# Nanobody design against the molybdopterin synthase sulfur carrier subunit

Target, from Gammaproteobacteria: MKANQIHIRFFASLREAVGCAELVQPLSEACQAADLLTMLANRKELAAVDFAERNLLVAINQQLAGWQDWVTPGDEVAFFPPVTGG

Starting nanobody, numbered sequentially: QVQLVESGGGLVQAGGSLRLSCAASESIFSDDYMGWFRQAPGPEREFVATIKWGNGRRYYRNSVKGRFTISRDNAKNTVYLQMNNMKPEDTAVYYCAAQREYPVNPYEAYNYWGQGTQVTVSS

Modelled complex:
């Protein structure tokens, strides 16, 4: 049984901008990663974080993903800026 | 441009089954999704089911889980929706959709859509 929520993690400069390393986002239906980011951007406590102006990557369950990829209730989703660890 | 051609819609009794097909005019890439959305009178278009082309991973709206099955035939660039145990609330225009490019902006996506096929479930 899915928990009707997802666990979100923030890393690097995004974590600093958000002010926390993780939060819980309610989610009862599958959605695309892009929709999830829109839901986060609309949260009042995150209004000062300009998600749309940042270059961000997304990972779903520890695998790098695209914005069209789907998340389901119970997933862990991470957002972070690009890392040039070359 | 990808063109999507749907078929298989129609009238069915409650409890019955229908199978929708959607053929793409071009090859679908491994990172792309093909799937189905539907629109009933009044409500907005809602997600029904989708499949990731490369690995076959499937996602469903909760209200159709266990009743609908999405599948694909890679050789024919075709996605199918098998709809079993249909209910009057499944009545809608069903649209095939392809999601083929990563969005440049997370708030926008590029998608291709079919013409829609009417599915009507009588009680």
């Amino acid at each position: 049984m899915k928990a009707n929520q997802i666990h979100i993690r923030f890393f690097a400069s995004l974590r600093e901008a958000v002010g926390c390393a993780e939060l819980v986002q309610p989610l009862s239906e599958a959605c695309q990663a892009a929709d999830l980011l829109t839901m986060l951007a609309n949260r009042k406590e995150l209004a000062a974080v300009d998600f749309a102006e940042r270059n961000l990557l997304v990972a779903i369950n520890q695998q790098l993903a695209g914005w069209q990829d789907w998340v389901t209730p119970g997933d862990e989703v991470a957002f972070f800026p690009p890392v040039t660890g070359g | 441009q990808v063109q999507l051609v749907e078929s298989g819609g129609g009238l069915v009794q409650a409890g019955g089954s229908l199978r929708l097909s959607c053929a793409a005019s071009e090859s679908i890439f491994s990172d792309d999704y093909m799937g189905w959305f539907r629109q009933a009178p009044g409500p907005e278009r809602e997600f029904v089911a989708t499949i990731k082309w490369g690995n076959g991973r499937r996602y469903y709206r909760n209200s159709v889980k266990g009743r609908f099955t999405i599948s694909r035939d890679n050789a024919k660039n075709t996605v199918y929706l098998q709809m079993n145990n249909m209910k009057p609330e499944d009545t809608a225009v069903y649209y095939c959709a392809a999601q083929r490019e990563y969005p440049v902006n997370p708030y926008e996506a590029y998608n291709y859509w079919g013409q829609g096929t009417q599915v009507t479930v009588s009680s």

All structures and binding changes here are computed predictions rather than measurements.

## Round 1: Thr50→Tyr and Gln99→Ile

These swaps likely make the nanobody a far looser binder than the incumbent, the best design so far, which here is the starting sequence. Thr50 in CDR2 rests against the target's Trp70, and Gln99 in CDR3 hydrogen-bonds to the target's Gln32. The variant has no reliable pose. Tyrosine may crowd the tryptophan, and isoleucine cannot make the side-chain hydrogen bond.

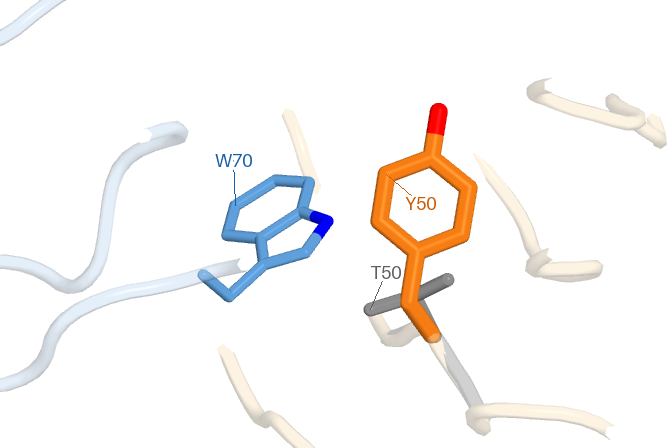
Thr50→Tyr overlaid on the incumbent's pose near target Trp70, with the old side chain gray, the new one orange and target residues blue. These views use one predicted model apiece and draw its polar contacts as dashes; only those that persist from model to model count as bonds in the text.

## Round 2: Tyr33→Ser, Pro103→Ser and Tyr107→Leu

Predicted affinity with these swaps is severely compromised, and the binding mode becomes uncertain. Tyr33 in CDR1 lies against the target's Gln68, Asp69 and Trp70 and hydrogen-bonds to Asp69. In CDR3, Pro103 grazes target Trp67 and Gln68, while Tyr107 meets target Thr38 and Ala52. Giving up two aromatic rings plausibly removes too much contact surface.

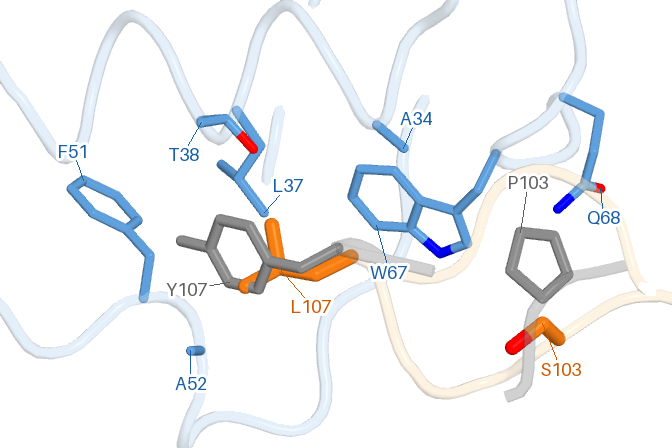
Tyr107→Leu and Pro103→Ser with target Leu37, Thr38, Ala52, Trp67 and Gln68.

## Round 3: Tyr33→Asp, Pro103→Leu and Tyr107→His

This set appears highly detrimental to predicted binding, and no dependable complex emerges. Aspartate at 33 would put a negative charge beside the target's Asp69, where tyrosine offers a hydrogen bond. Leucine may also loosen a loop that proline stiffens, so repulsion is only one candidate cause.

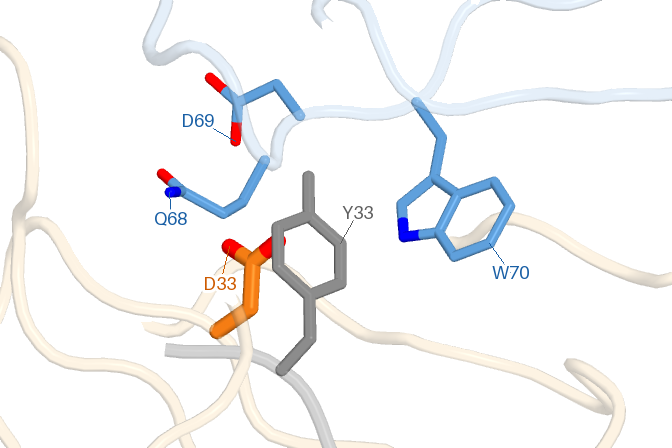
Tyr33→Asp beside target Gln68, Asp69 and Trp70.

## Round 4: Thr50→Tyr and Tyr59→Ser

The binder bearing these swaps is predicted to underperform the incumbent by a wide margin. Both CDR2 residues contact the target's Trp70, and Tyr59 also reaches its Thr72. The variant cannot be placed with confidence, which suggests that a ring added at 50 does not make up for one removed at 59.

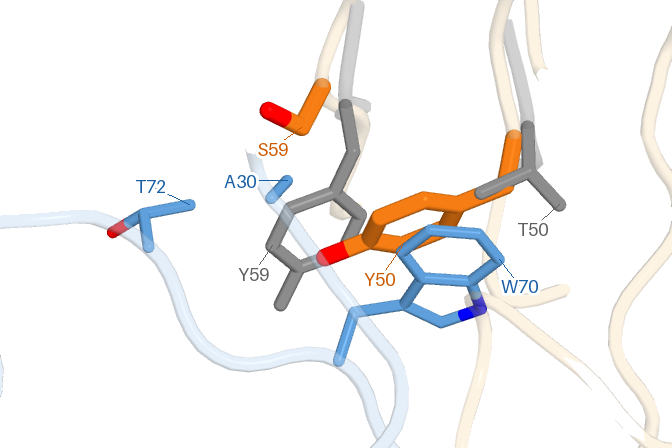
Thr50→Tyr and Tyr59→Ser overlaid on the incumbent's pose near target Trp70 and Thr72.

## Round 5: Pro103→Trp and Tyr107→Trp

These swaps likely make the nanobody a looser binder than the incumbent. Pro103 only brushes the target, whereas Tyr107 sits against target Thr38 and Ala52. Two bulky indoles may be hard to fit into CDR3, but the new pose is too uncertain to show a clash.

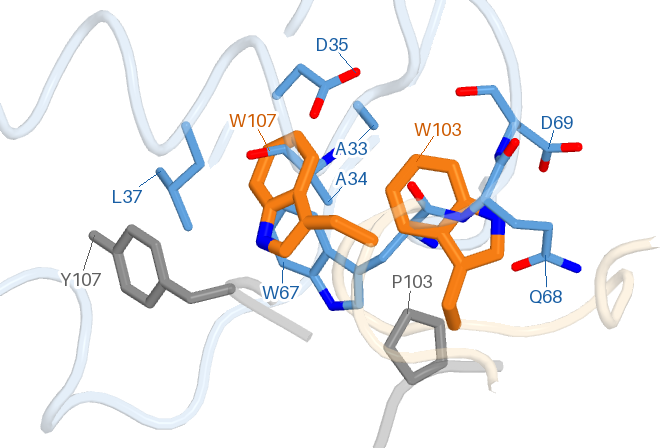
Tyr107→Trp and Pro103→Trp overlaid on the incumbent's pose near target Ala34, Leu37, Trp67 and Gln68.

## Round 6: Tyr102→Gln

Predicted affinity for Tyr102→Gln is improved, and this variant becomes the incumbent. The CDR3 tyrosine leans on the target's Gln68; glutamine keeps that contact and adds target Gly66. Nearby, the binder's Pro106 gains a contact with target Ala34. A slimmer, flexible side chain may let the loop settle closer, and as the only swap it can take the credit.

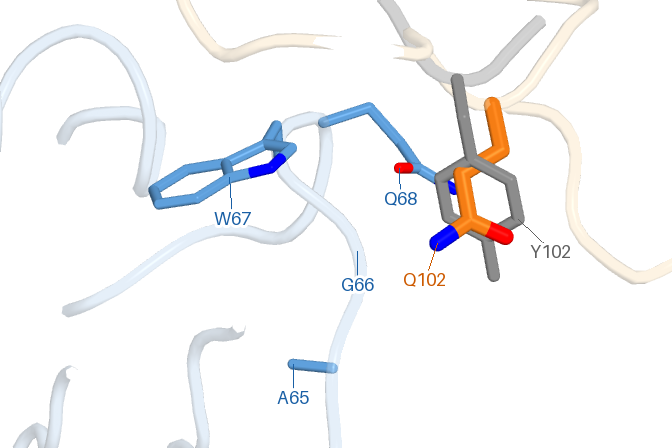
Tyr102→Gln beside target Gly66, Trp67 and Gln68.

## Round 7: Tyr59→Gln, Val104→Ile and Asn105→Arg

This trio appears very damaging to predicted binding and yields no trustworthy pose. Val104 and Asn105 in CDR3 only skim the target's Trp67, while Tyr59 rests on its Trp70 and Thr72. Loss of that ring is a reasonable suspect, though larger residues could also disturb CDR3.

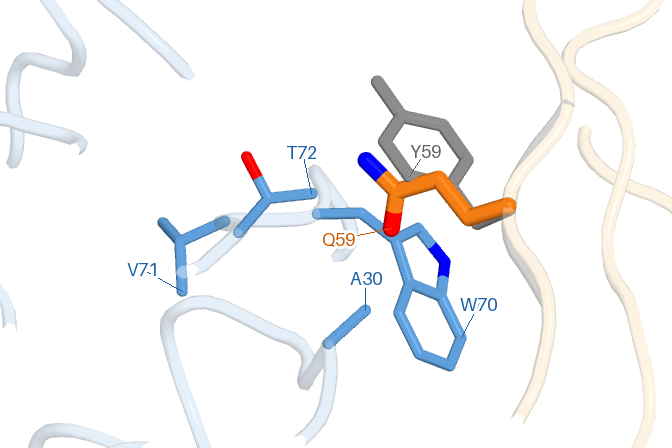
Tyr59→Gln overlaid on the incumbent's pose near target Trp70 and Thr72.

## Round 8: Tyr33→Phe and Thr50→Ser

The binder bearing this pair is expected to fall far below the incumbent, and its placement is unresolved. Phenylalanine lacks the hydroxyl that suits Tyr33 to hydrogen bonding with target Asp69. Serine lacks a methyl group that may help Thr50 fit against target Trp70. Both changes are small, so this patch seems to demand a precise match.

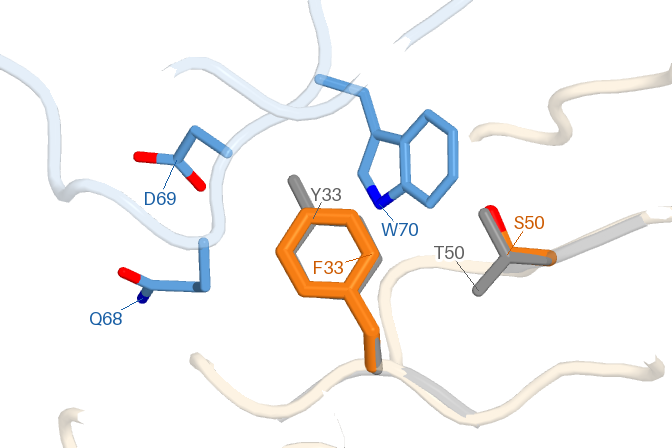
Tyr33→Phe and Thr50→Ser overlaid on the incumbent's pose near target Asp69 and Trp70.

## Round 9: Tyr59→Phe, Pro106→Ile and Tyr110→Trp

These swaps likely give a much looser binder than the incumbent, with no settled pose. Pro106 nestles against the target's Ala34, Leu37 and Trp67, and replacing it could reshape CDR3. Phenylalanine retains the ring at 59, and Tyr110 in CDR3 has no lasting target contact, although tryptophan there could affect the loop indirectly.

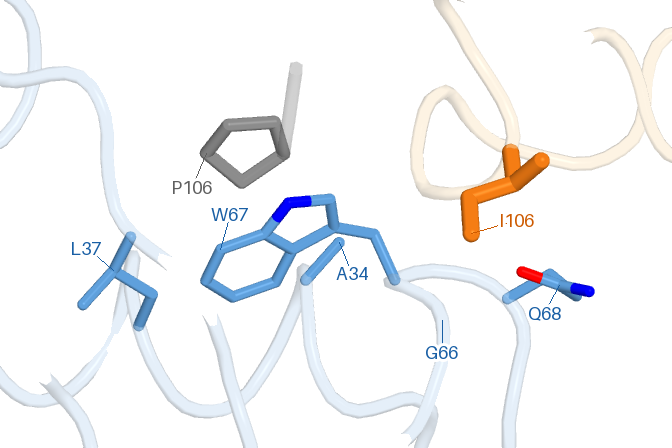
Pro106→Ile overlaid on the incumbent's pose near target Ala34, Leu37 and Trp67.

## Round 10: Asp31→Asn and Arg58→Met

Predicted affinity is improved with this pair, and both swaps pass into the new incumbent. Asp31 in CDR1 only grazes the target's Gln68 at this stage, whereas Asn31 forms a backbone hydrogen bond with it. Position 58 in CDR2 has no persistent target contact before or after. The binder's Gln102 and Pro103 lose contacts with target Gly66 and Trp67, respectively. Removing a negative charge near target Asp69 may help, but neither swap is tested alone.

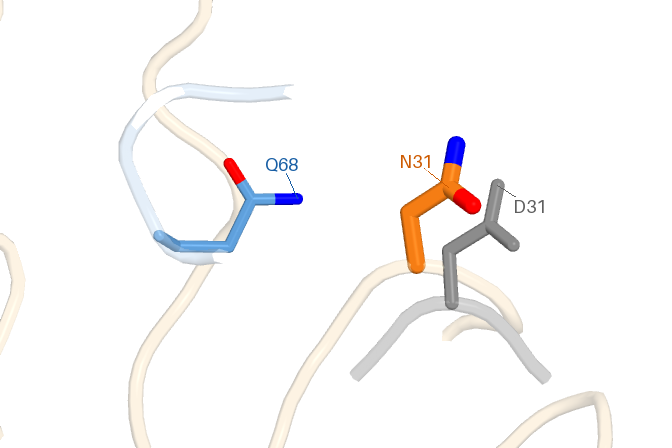
Asp31→Asn beside target Gln68.

## Round 11: Lys52→Arg

Lys52→Arg appears detrimental to predicted binding. Lys52 in CDR2 forms a salt bridge with the target's Asp69, which arginine hardly reaches. The binder also loses the bond from Asn31 to target Gln68, although its Pro103 regains target Trp67. Since the charge is unchanged, the site seems to depend on the size and geometry of lysine.

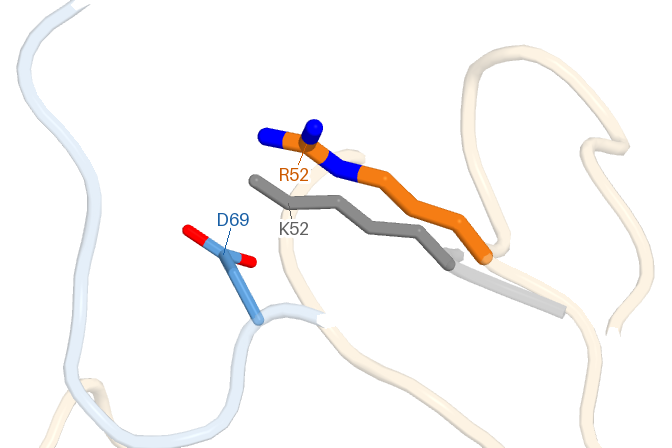
Lys52→Arg beside target Asp69.

## Round 12: Tyr59→Phe, Glu108→Arg and Tyr110→Val

The binder bearing these swaps is predicted to outperform the incumbent and replaces it. Phe59 keeps the contacts with target Trp70 and Thr72, so the hydroxyl seems dispensable; this also points to the other swaps as the problem in round 9. In CDR3, Arg108 brushes target Ala34 where glutamate had no stable contact, and position 110 still has none. The binder's Ala109 gains target Gln68, while its Pro106 loses target Ala34 and Leu37. These mixed changes do not single out a cause.

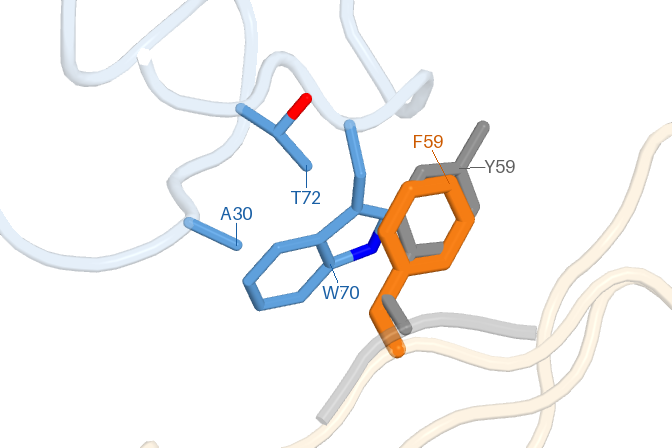
Tyr59→Phe with target Ala30, Trp70 and Thr72.

## Round 13: Tyr33→Val, Gln102→Leu and Val104→Tyr

This combination likely makes a far looser binder than the incumbent and leaves the pose in doubt. Valine offers neither the reach of Tyr33 nor its hydrogen bond to target Asp69. Gln102 now makes backbone hydrogen bonds with target Trp67 and Gln68. Leucine there, or a bulky ring at 104 beside target Asn55 and Trp67, could upset that alignment.

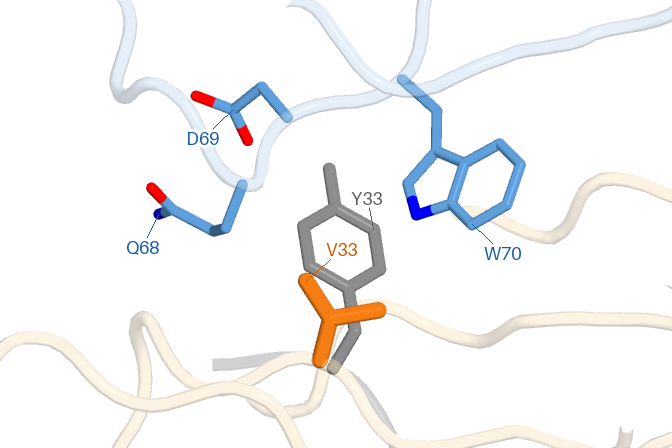
Tyr33→Val overlaid on the incumbent's pose near target Gln68, Asp69 and Trp70.

## Round 14: Lys52→Tyr, Gln102→Glu and Val104→Asn

Predicted affinity for this set is heavily compromised, with no credible docking arrangement. Tyrosine cannot form the salt bridge from position 52 to target Asp69, and glutamate adds negative charge near the same target segment. Asparagine makes a light nonpolar contact polar. Poorer charge matching is a plausible explanation.

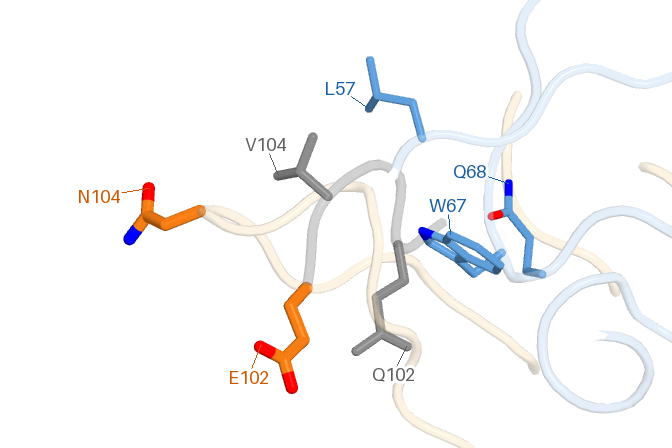
Gln102→Glu and Val104→Asn overlaid on the incumbent's pose near target Leu57, Trp67 and Gln68.

## Round 15: Arg100→Lys and Glu101→Tyr

These CDR3 swaps appear inconsequential for predicted binding, so the incumbent stays. Lys100 skims the target's Gln68 as arginine does, and Tyr101 rests on it as glutamate does. The binder's Gln102 and Pro106 gain packing against target Trp67 and Leu37, respectively, while its Ala109 loses target Gln68. The gains and loss may cancel.

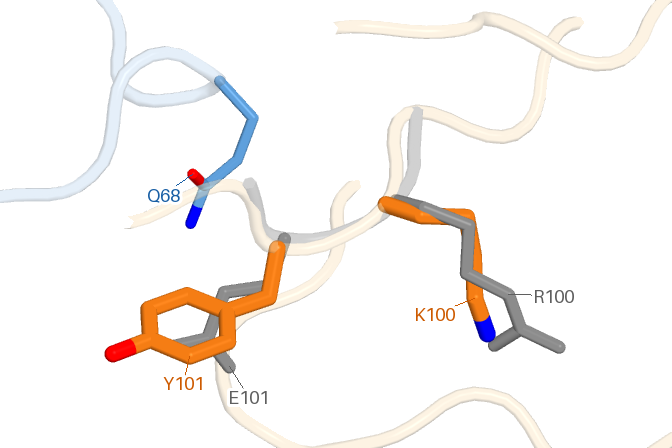
Glu101→Tyr and Arg100→Lys beside target Gln68.

## Round 16: Tyr33→Leu, Val104→Glu and Arg108→Lys

The binder bearing this trio is expected to fare far worse than the incumbent, and its pose is unreliable. Leucine keeps some nonpolar bulk at 33 but cannot hydrogen-bond to target Asp69. Glutamate brings a charge near target Trp67, which may also hurt. Arg108→Lys is a milder change at a marginal contact.

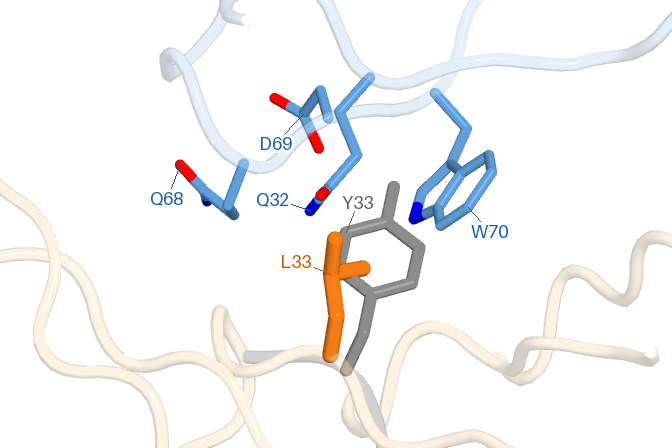
Tyr33→Leu overlaid on the incumbent's pose near target Gln68, Asp69 and Trp70.

## Round 17: Thr50→Ser, Glu101→Thr and Asn105→Asp

These swaps likely make the nanobody bind much more loosely than the incumbent. Ser50 still meets target Trp70, but Thr101 barely reaches target Gln68, and Asp105 loses the light contact with target Trp67. The pose shifts: the binder's Tyr107 leaves target Ala52 for Leu64, Gly66 and a backbone hydrogen bond with Trp67. The bond from Asn31 to target Gln68 disappears, as does the contact of framework Phe37 with target Trp70. The new contacts apparently fail to compensate.

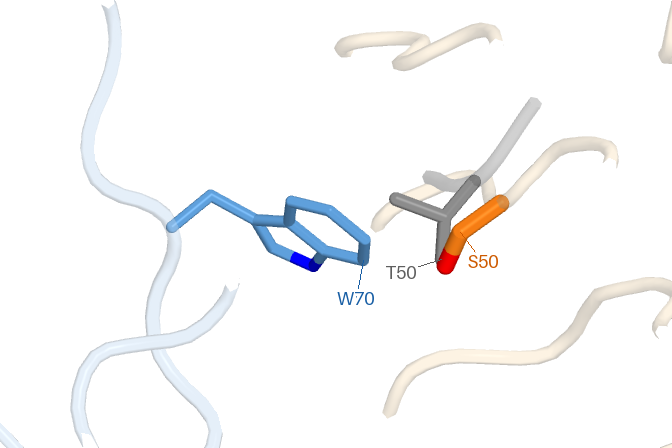
Thr50→Ser beside target Trp70.

## Round 18: Tyr33→Phe, Phe59→Tyr and Gln99→Arg

Predicted affinity with these swaps is sharply reduced, and no clear pose remains. Tyrosine at 59 is compatible with earlier incumbents, which points toward the other two swaps. Phe33 lacks the hydroxyl for target Asp69, and arginine may be too large where Gln99 hydrogen-bonds to target Gln32 and touches Trp70.

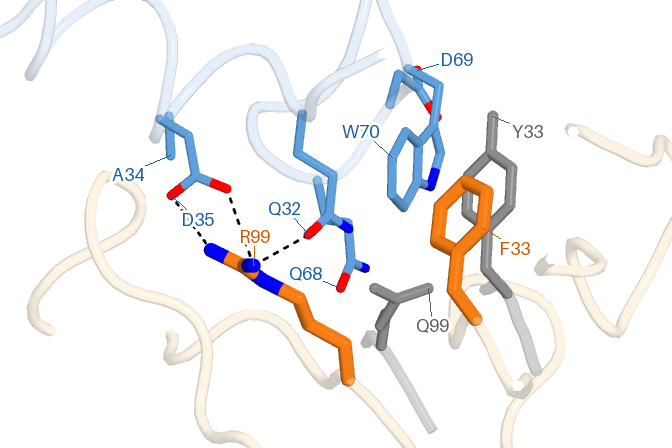
Tyr33→Phe and Gln99→Arg with target Gln32, Asp69 and Trp70.

## Round 19: Phe59→Asp, Pro106→Met and Arg108→Met

This set appears strongly detrimental to predicted binding, and the complex is poorly defined. Aspartate replaces the ring against target Trp70 and Thr72 with a short, charged group. Pro106 and Arg108 now only brush target Trp67 and Ala34, respectively, though the proline may still hold the loop in shape.

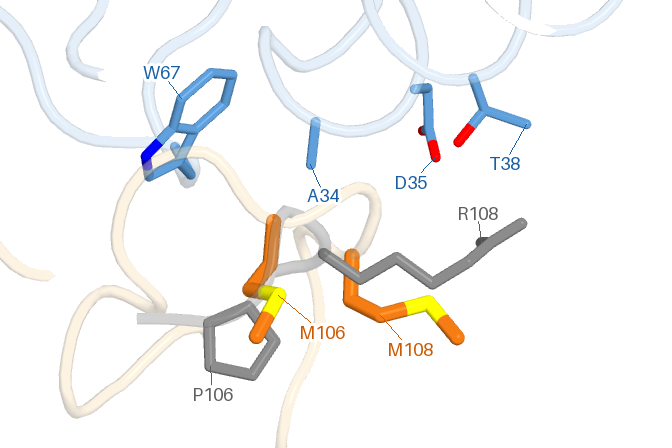
Pro106→Met and Arg108→Met overlaid on the incumbent's pose near target Ala34 and Trp67.

## Final design

The best design comes from round 12 and carries Asp31→Asn, Arg58→Met, Tyr59→Phe, Tyr102→Gln, Glu108→Arg and Tyr110→Val. It is predicted to bind far better than the start, with a confidently modelled interface.

Final sequence: QVQLVESGGGLVQAGGSLRLSCAASESIFSNDYMGWFRQAPGPEREFVATIKWGNGRMFYRNSVKGRFTISRDNAKNTVYLQMNNMKPEDTAVYYCAAQREQPVNPYRAVNYWGQGTQVTVSS

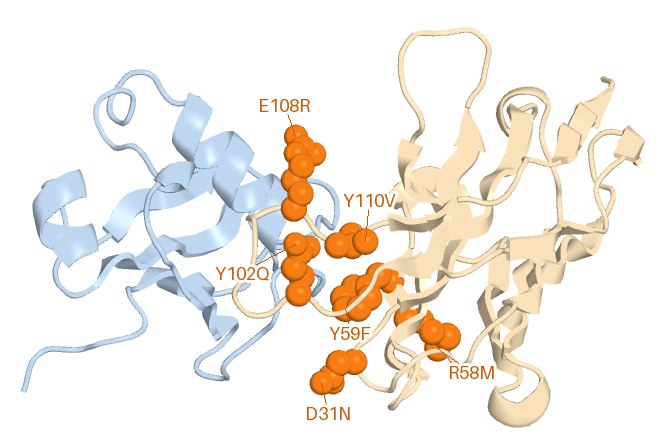
The final complex, with the target pale blue, the binder pale orange and side chains that differ from the start as orange spheres.

## What this target wants from a binder

The predictions favor a close fit around the target's loop from Trp67 to Trp70. The binder's Tyr33, Phe37, Phe47, Thr50, Phe59 and Gln99 surround target Trp70, with an aromatic ring preferred at 59 and compact threonine at 50. Target Asp69 is best served by tyrosine at 33 and lysine at 52.

Glutamine is favored over tyrosine at 102, where it makes backbone hydrogen bonds with target Trp67 and Gln68. Binder Asn31 also bonds to Gln68. At the edges, binder Gln99 hydrogen-bonds to target Gln32, framework Asn62 to target Ser28 and Glu29, and binder Tyr107 covers target Leu37, Phe51 and Ala52. Positions 100 and 101 tolerate some change.

The predictions argue directly against arginine at 52. They also discourage replacing Tyr33, Thr50 or the CDR3 prolines, removing the ring at 59, and adding acidic residues near this target loop, although that evidence comes only from combined swaps.